# A nanobody against an allophanate hydrolase-related protein

The starting design is a 115-residue nanobody modelled against an allophanate hydrolase-related protein from Propionibacteriaceae, possibly a single domain of it.

Target: MGETSPDVEVAVVGAHLSGMPLNHQLVEAEASLVVRSHTAPRYRLFDLGLEPARPGLVRDVANGTVIEVEVWALSEAAFGRFVNLLASPLAMGHIELTDGRWVNGFVCEPYALGSATDISSCGGWRRYVSQGAVHK

Starting nanobody: QVQLQESGGGLVQAGGSLRLSCAASGSAISDNIVTWYRQAPGKQREWVATMPDSGELIYASSVEGRFTLSRDNAKNTVYLQMNSLKPEDTAVYYCNLQVRGYGYWGQGTQVTVSS

The predicted pose of the binder on its target:
Amino acid sequence: MGETSPDVEVAVVGAHLSGMPLNHQLVEAEASLVVRSHTAPRYRLFDLGLEPARPGLVRDVANGTVIEVEVWALSEAAFGRFVNLLASPLAMGHIELTDGRWVNGFVCEPYALGSATDISSCGGWRRYVSQGAVHK
Amino acid sequence: QVQLQESGGGLVQAGGSLRLSCAASGSAISDNIVTWYRQAPGKQREWVATMPDSGELIYASSVEGRFTLSRDNAKNTVYLQMNSLKPEDTAVYYCNLQVRGYGYWGQGTQVTVSS
């Protein structure tokens, strides 16, 4: 019976994706990957210029696109601790996925966008980072 | 406590049909989102179809036109009618019930499509 249903599901879009620097926080919390997915075509992704690097996700019905996400499952206690790790401008909201679900996920407060770079054309944080972090 | 039980899997020849059931207890399916996923050996779990709490049913492109969702609220059960089955549909099928931010899963039911 490999996968039992954990308590809370959350969509991640940036530093917590598999292979990204903060994914270990999910693994250490005993979270499990539910599915690799995408947002509905109503989101934009920004590089916020933060350290450590992480994006801001914003719902934009008129000008949005499809952004890569992963859905992870956590206990309630782990989810609470995970939310407590968030710092401004990130906040927990609900994200519309291409599979028709609305799941908890990190969104970005609008004040941070004025100095941020729109990276939506990359389709996701993993692809964006691979363009800048890897020299072949 | 919320529990889900999938059933209706089995072995079928290509071109055949199966109907999967996802029966829930402890929470009403009519108020919540029910989603089918499948996972073939060595592959990542993939989305199949979603019955939202309101609005249109939606399907992955690989199954649209072949698979149909329905529900019976009196039995608290969602059905996935799978027609024109292909060997590529072979997988364990899981249903997920999303109650607000919580996700509940059944144990899965095996579907095997032989050529």
């Amino acid at each position: 019976m490999g996968e039992t249903s954990p308590d809370v599901e959350v969509a991640v879009v940036g530093a917590h994706l598999s292979g990204m620097p903060l994914n270990h926080q999910l693994v250490e919390a005993e979270a499990s990957l539910v599915v690799r997915s995408h947002t509905a075509p109503r989101y934009r992704l920004f590089d916020l210029g933060l350290e450590p690097a992480r994006p801001g996700l914003v719902r934009d019905v008129a000008n949005g696109t499809v952004i890569e996400v992963e859905v992870w499952a956590l206990s309630e206690a782990a989810f609470g601790r995970f939310v407590n790790l968030l710092a401004s401008p990130l906040a927990m909201g609900h994200i519309e996925l291409t599979d028709g679900r609305w799941v908890n996920g990190f969104v970005c407060e609008p004040y941070a966008l004025g100095s941020a770079t729109d990276i939506s054309s990359c389709g996701g944080w993993r692809r964006y980072v691979s363009q800048g972090a890897v020299h072949k | 406590q919320v529990q889900l039980q999938e059933s209706g899997g089995g072995l079928v020849q290509a071109g055949g049909s199966l109907r999967l059931s996802c029966a829930a207890s402890g929470s009403a399916i009519s108020d919540n989102i029910v989603t089918w996923y499948r996972q073939a050996p060595g592959k990542q779990r993939e989305w199949v179809a979603t019955m939202p709490d309101s609005g249109e049913l939606i399907y992955a492109s690989s199954v649209e036109g072949r698979f149909t969702l329905s529900r019976d609220n009196a039995k608290n059960t969602v059905y996935l009618q799978m027609n024109s089955l292909k060997p590529e549909d072979t997988a364990v099928y899981y249903c997920n019930l999303q109650v607000r931010g919580y996700g509940y899963w059944g144990q899965g039911t095996q579907v095997t499509v032989s050529s």

Numbering is sequential along each chain and follows no antibody scheme. All structures and binding changes here are computational predictions, not measurements.

The nanobody's CDR3 lies against the target's strand at Val8 and Glu9, reaching helical Glu76 on one side and the backbone of Trp102 on the other. Its CDR2 and framework gather around the target's Asp99 and Arg101, with further framework contacts at Val34 to Arg36. Each variant is compared with the reference, the best design so far.

## CDR3 and the target's strands

The first variant is Q98L+G101K. The binder's Gln98 hydrogen-bonds to the backbone of target Trp102, while its Gly101 makes a backbone hydrogen bond with target Glu9. The variant ranks worse. The nanobody adopts a different pose, with Leu98 against target Trp72 and Lys101 paired with the backbone of target Leu33. Leucine's side chain cannot hydrogen-bond, which may help dislodge the loop.

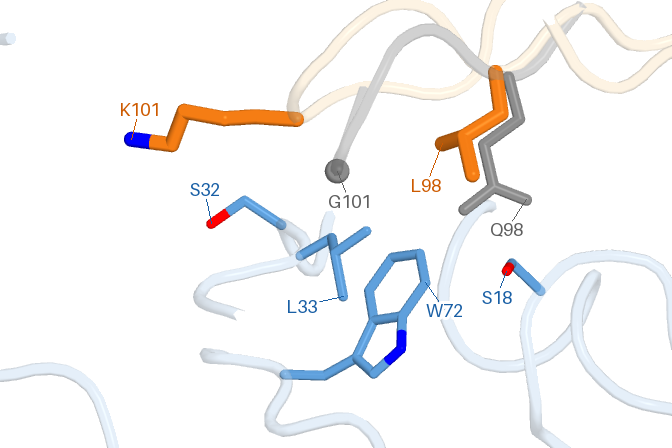
Q98L+G101K near target Leu33 and Trp72, with the old binder laid onto the new pose; old side chains are gray, new ones orange and target residues blue. Dashes in these pictures mark polar contacts in a single prediction; a bond that most other predictions lack is treated as absent in the text.

## Around target Glu9, Asp99 and Arg101

In T50N+N96Y, the binder's Thr50 starts out hydrogen-bonded to the backbone of target Asp99, and its Asn96 to target Glu9. Computed binding goes down sharply. No reliable pose emerges, perhaps because both swaps disturb short polar contacts and tyrosine needs much more room.

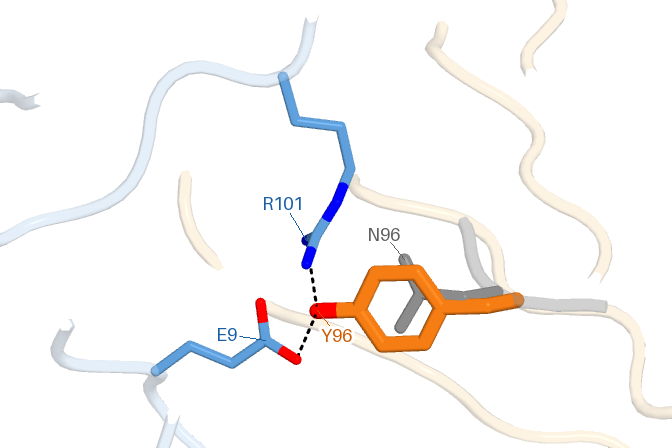
N96Y beside target Glu9 and Arg101.

T35Y+I58G alters the binder's Thr35, which grazes target Arg101, and Ile58, which rests against target Asp99. The pair is predicted to be strongly deleterious, and the model cannot place the nanobody with confidence. Tyrosine may crowd the interface, while glycine removes packing and loosens the backbone.

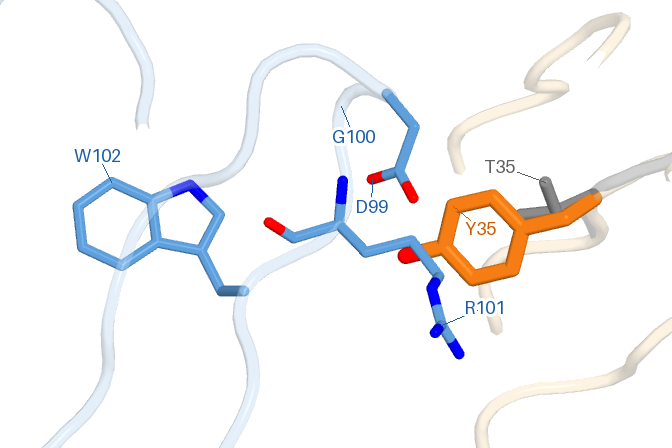
T35Y near target Asp99 to Trp102, with the variant laid onto the earlier design's pose.

## CDR3 along target Pro6 to Glu9

G101H+G103S gives side chains to two binder glycines: Gly101, backbone-bonded to target Glu9, and Gly103, which only skims target Pro6, Asp7 and Glu9. This variant is predicted to stabilize the complex and becomes the reference. His101 lies against target His94 and hydrogen-bonds to it. Ser103 nestles against target Asp7 and Glu9, pairing with the backbone of the former and hydrogen-bonding to the latter. These gains appear to outweigh losing the bond from binder Asn96 to Glu9 and the contact of binder Gln107 with target Met1.

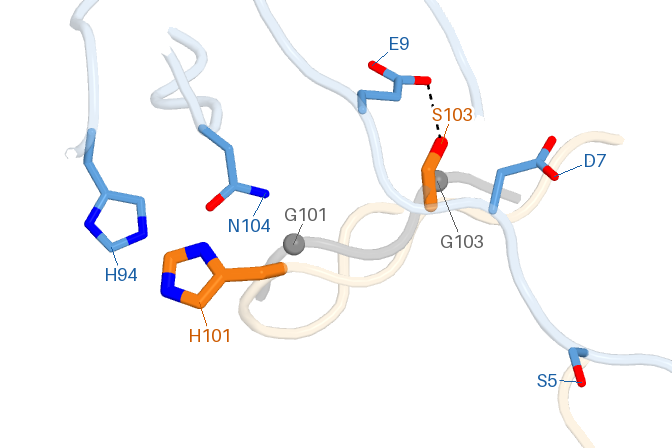
G101H+G103S among target Asp7, Glu9 and His94.

S103M+Y104Q replaces that serine, with its bonds to target Asp7 and Glu9, and the binder's Tyr104, which covers target Pro6. It ranks far worse. The pose becomes uncertain; methionine lacks a hydroxyl for the carboxylate, and glutamine has no ring to lay against proline.

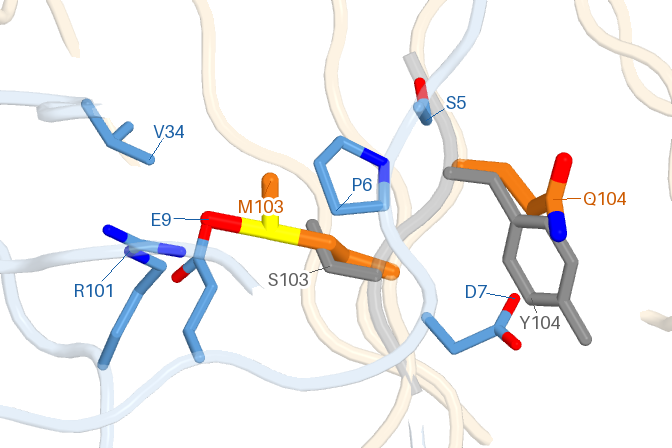
S103M+Y104Q near target Pro6, Asp7 and Glu9.

I58T+S103D changes the same serine along with binder Ile58, now only lightly touching target Thr98 to Gly100. The predicted effect is severely destabilizing, with no dependable pose. Aspartate would put negative charge beside target Asp7 and Glu9, making repulsion a plausible cause.

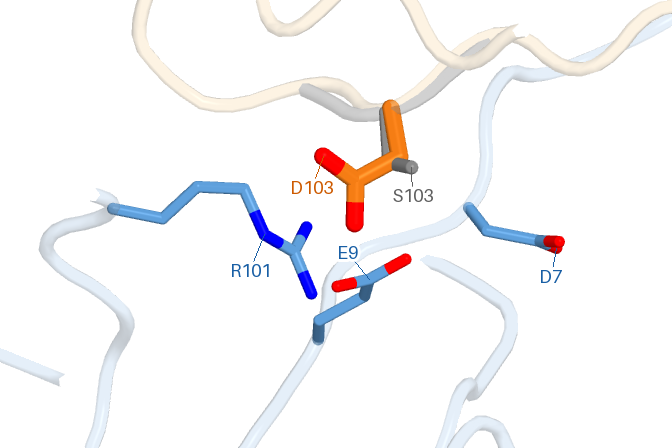
S103D near target Asp7 and Glu9, with the variant laid onto the earlier design's pose.

Y102T+Y104R removes neighboring aromatic rings from the binder. Tyr102 contacts target Pro6, Val8 and Glu76 and hydrogen-bonds to the last, while Tyr104 leans on Pro6. Computed binding goes down. Both new residues still reach Pro6, but the Val8 and Glu76 contacts disappear, and binder Ser103 loses its packing against Glu9. Threonine is probably too short to span this surface.

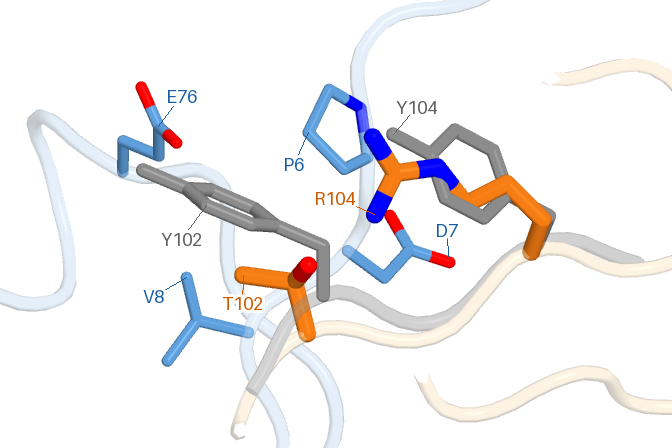
Y102T+Y104R beside target Pro6, Val8 and Glu76.

Y102F+S103R takes away the binder hydroxyls at Tyr102 and Ser103, residues that hydrogen-bond to target Glu76 and Glu9 respectively. A large destabilization is predicted, and no convincing pose is found. Phenylalanine cannot donate a hydrogen bond, and arginine, despite a charge that suits the acidic strand, may be too bulky.

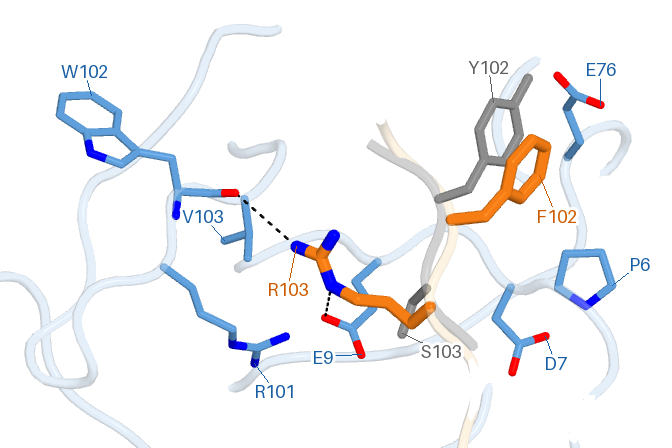
Y102F+S103R near target Asp7, Glu9 and Glu76.

## Facing target Gly100 to Trp102

I33Y+T35E acts on CDR1, where Ile33 brushes target Gly100 and Arg101, and Thr35 brushes Arg101. The variant ranks much worse and has no trustworthy pose. Such faint contacts explain little, though the larger side chains may not fit.

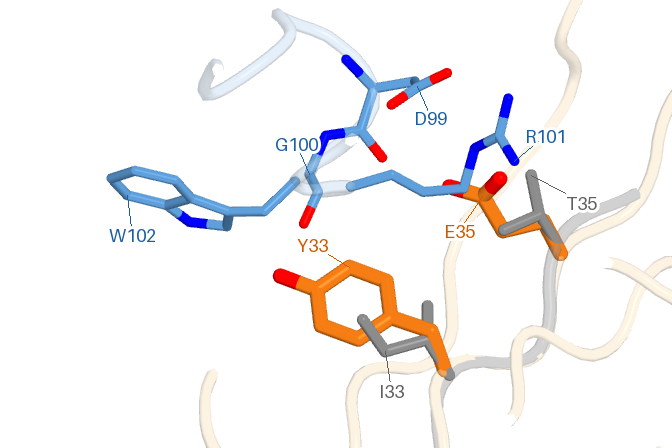
I33Y+T35E near target Gly100 and Arg101, with the variant laid onto the earlier design's pose.

Q98H+H101S changes the binder residues that hydrogen-bond to the backbone of target Trp102 and to target His94. The combination is predicted to be deleterious. His98 keeps the backbone bond and meets target Arg101, but Ser101 makes only glancing contacts, and binder Trp105 loses its bond to target Glu9. A stiffer side chain at 98 may shift the loop.

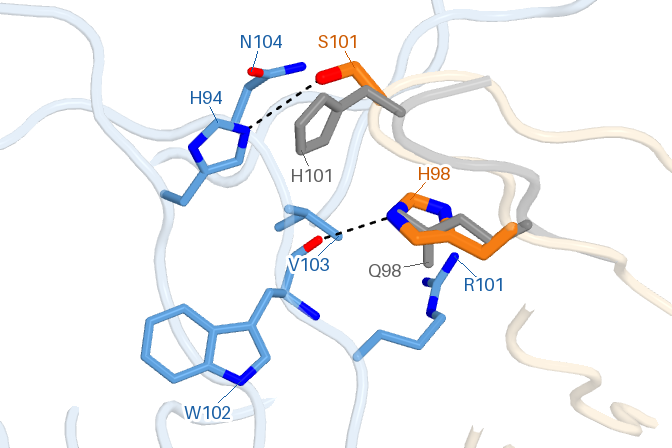
Q98H+H101S near target His94, Arg101 and Trp102.

V99I+H101S again removes the histidine facing target His94, this time alongside binder Val99, which has no persistent target contact. The prediction is neutral, and the reference stands. Ile99 also stays clear of the target, and Ser101 hardly engages it. Unless isoleucine compensates indirectly, the His94 contact is dispensable, which points to Q98H as the likelier cost in the previous variant.

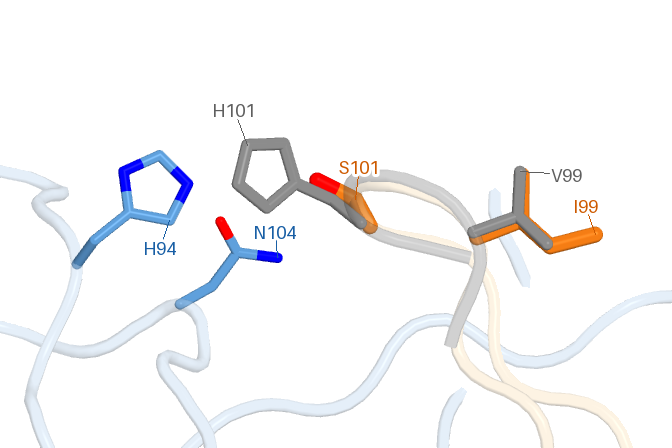
V99I+H101S with target His94 and Asn104.

## From target Trp102 across to Glu76 and Pro6

Q98E+Y102S alters the binder's link to the backbone of target Trp102 and its ring against target Pro6, Val8 and Glu76. Computed binding falls steeply, leaving the pose unresolved. Glutamate lacks glutamine's hydrogen-bond donor, and serine probably cannot reach Glu76.

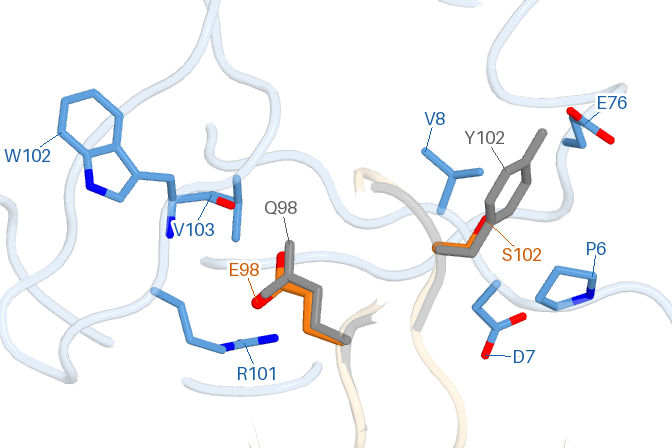
Q98E+Y102S near target Pro6, Glu76 and Trp102, with the variant laid onto the earlier design's pose.

I33T+Y102W pairs a swap at binder Ile33, marginally touching target Gly100 and Arg101, with another at the tyrosine spanning Pro6, Val8 and Glu76. It is predicted to be beneficial and becomes the reference. Thr33 remains peripheral. The binder's new Trp102 gives up Val8 but keeps the Pro6 and Glu76 packing and the Glu76 hydrogen bond, and binder Val2 gains a backbone hydrogen bond to target Thr4. Indole offers a broad face and an NH donor, a plausible advantage, although neither swap is tested alone.

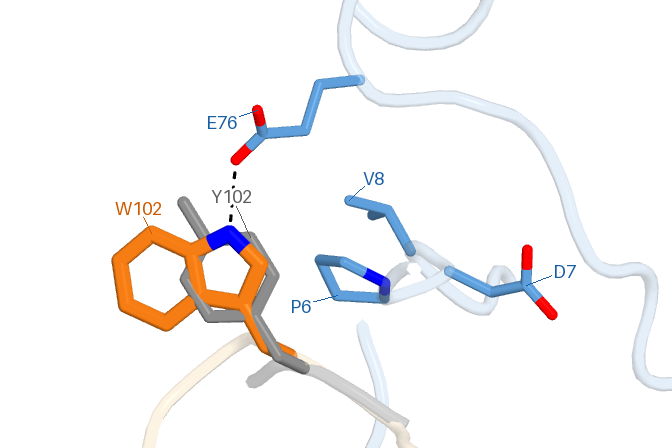
Y102W beside target Pro6, Val8 and Glu76.

S103T+Y104L modifies the binder serine held by target Asp7 and Glu9 and the tyrosine over Pro6. This one ranks worse. Thr103 preserves the hydrogen bonds but no longer fits snugly against Asp7, while Leu104 still touches Pro6. Binder Val2 and Gln5 lose their contacts with target Thr4 and Met1, suggesting that the added methyl or the missing ring unsettles the target's N-terminal segment.

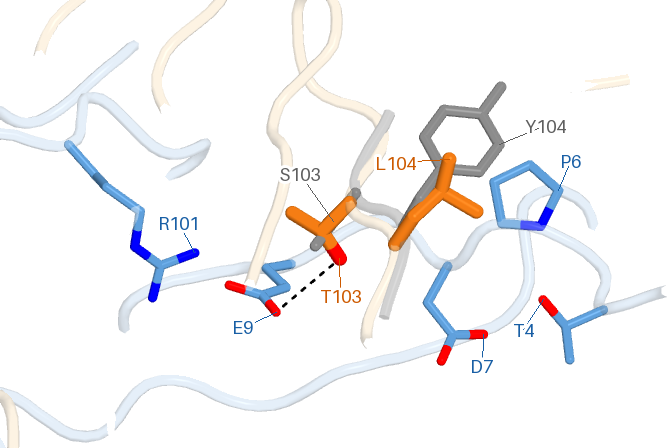
S103T+Y104L near target Thr4, Pro6, Asp7 and Glu9.

Q98R+Y104M replaces binder Gln98, bonded to the backbone of target Trp102, and Tyr104, resting on target Pro6. It is predicted to destabilize the complex greatly, and no pose is well supported. Arginine may be too long, or repelled by target Arg101, and methionine lacks tyrosine's flat face.

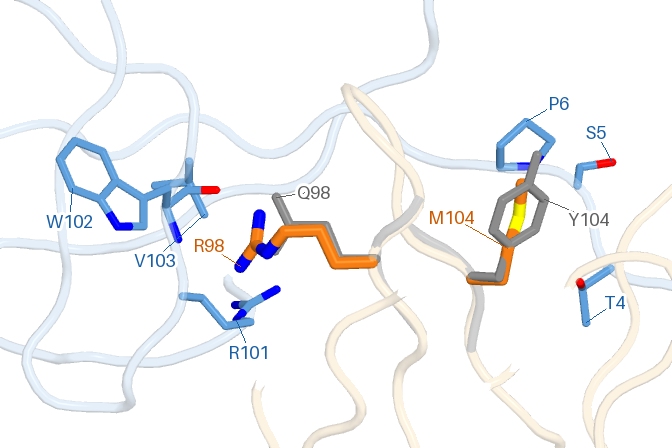
Q98R+Y104M near target Pro6, Arg101 and Trp102, with the variant laid onto the earlier design's pose.

## The interface as a whole

The best design carries I33T+G101H+Y102W+G103S. It ranks far better than the start, although its predicted interface is only moderately certain.

Final nanobody: QVQLQESGGGLVQAGGSLRLSCAASGSAISDNTVTWYRQAPGKQREWVATMPDSGELIYASSVEGRFTLSRDNAKNTVYLQMNSLKPEDTAVYYCNLQVRHWSYWGQGTQVTVSS

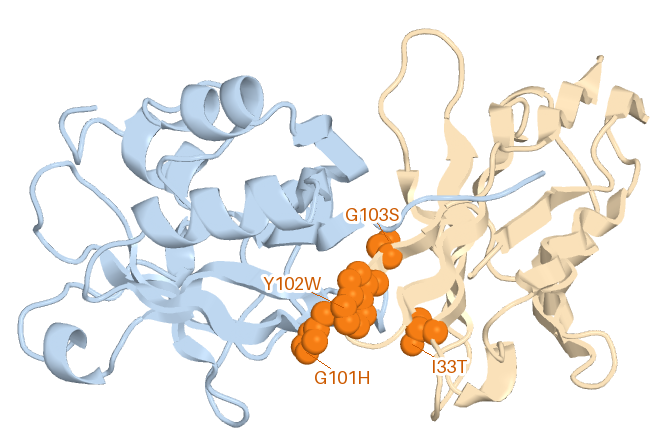
The final complex, with the target pale blue, the binder pale orange and side chains that differ from the start as orange spheres.

Because every variant combines swaps, preferences at single positions are inferences. The predictions favor a CDR3 that follows the target's Pro6 to Glu9 stretch. Binder position 103 suits a small, neutral hydrogen-bond donor, serine, and position 102 a large aromatic donor that reaches target Glu76, with tryptophan in the best design. Tyrosine is preferred at 104, over target Pro6, and glutamine at 98, facing the backbone of target Trp102. Positions 99 and 101 appear more forgiving.

Outside CDR3, the predictions favor keeping the binder's Tyr37, Trp47 and Thr50 around target Asp99 and Arg101, Gln44 at target Arg36, and Trp105 at target Glu9 and Val34. They disfavor bulk at binder positions 33, 35 and 96, smaller residues at 58, long or charged side chains at 103, and loss of the rings at 102 and 104.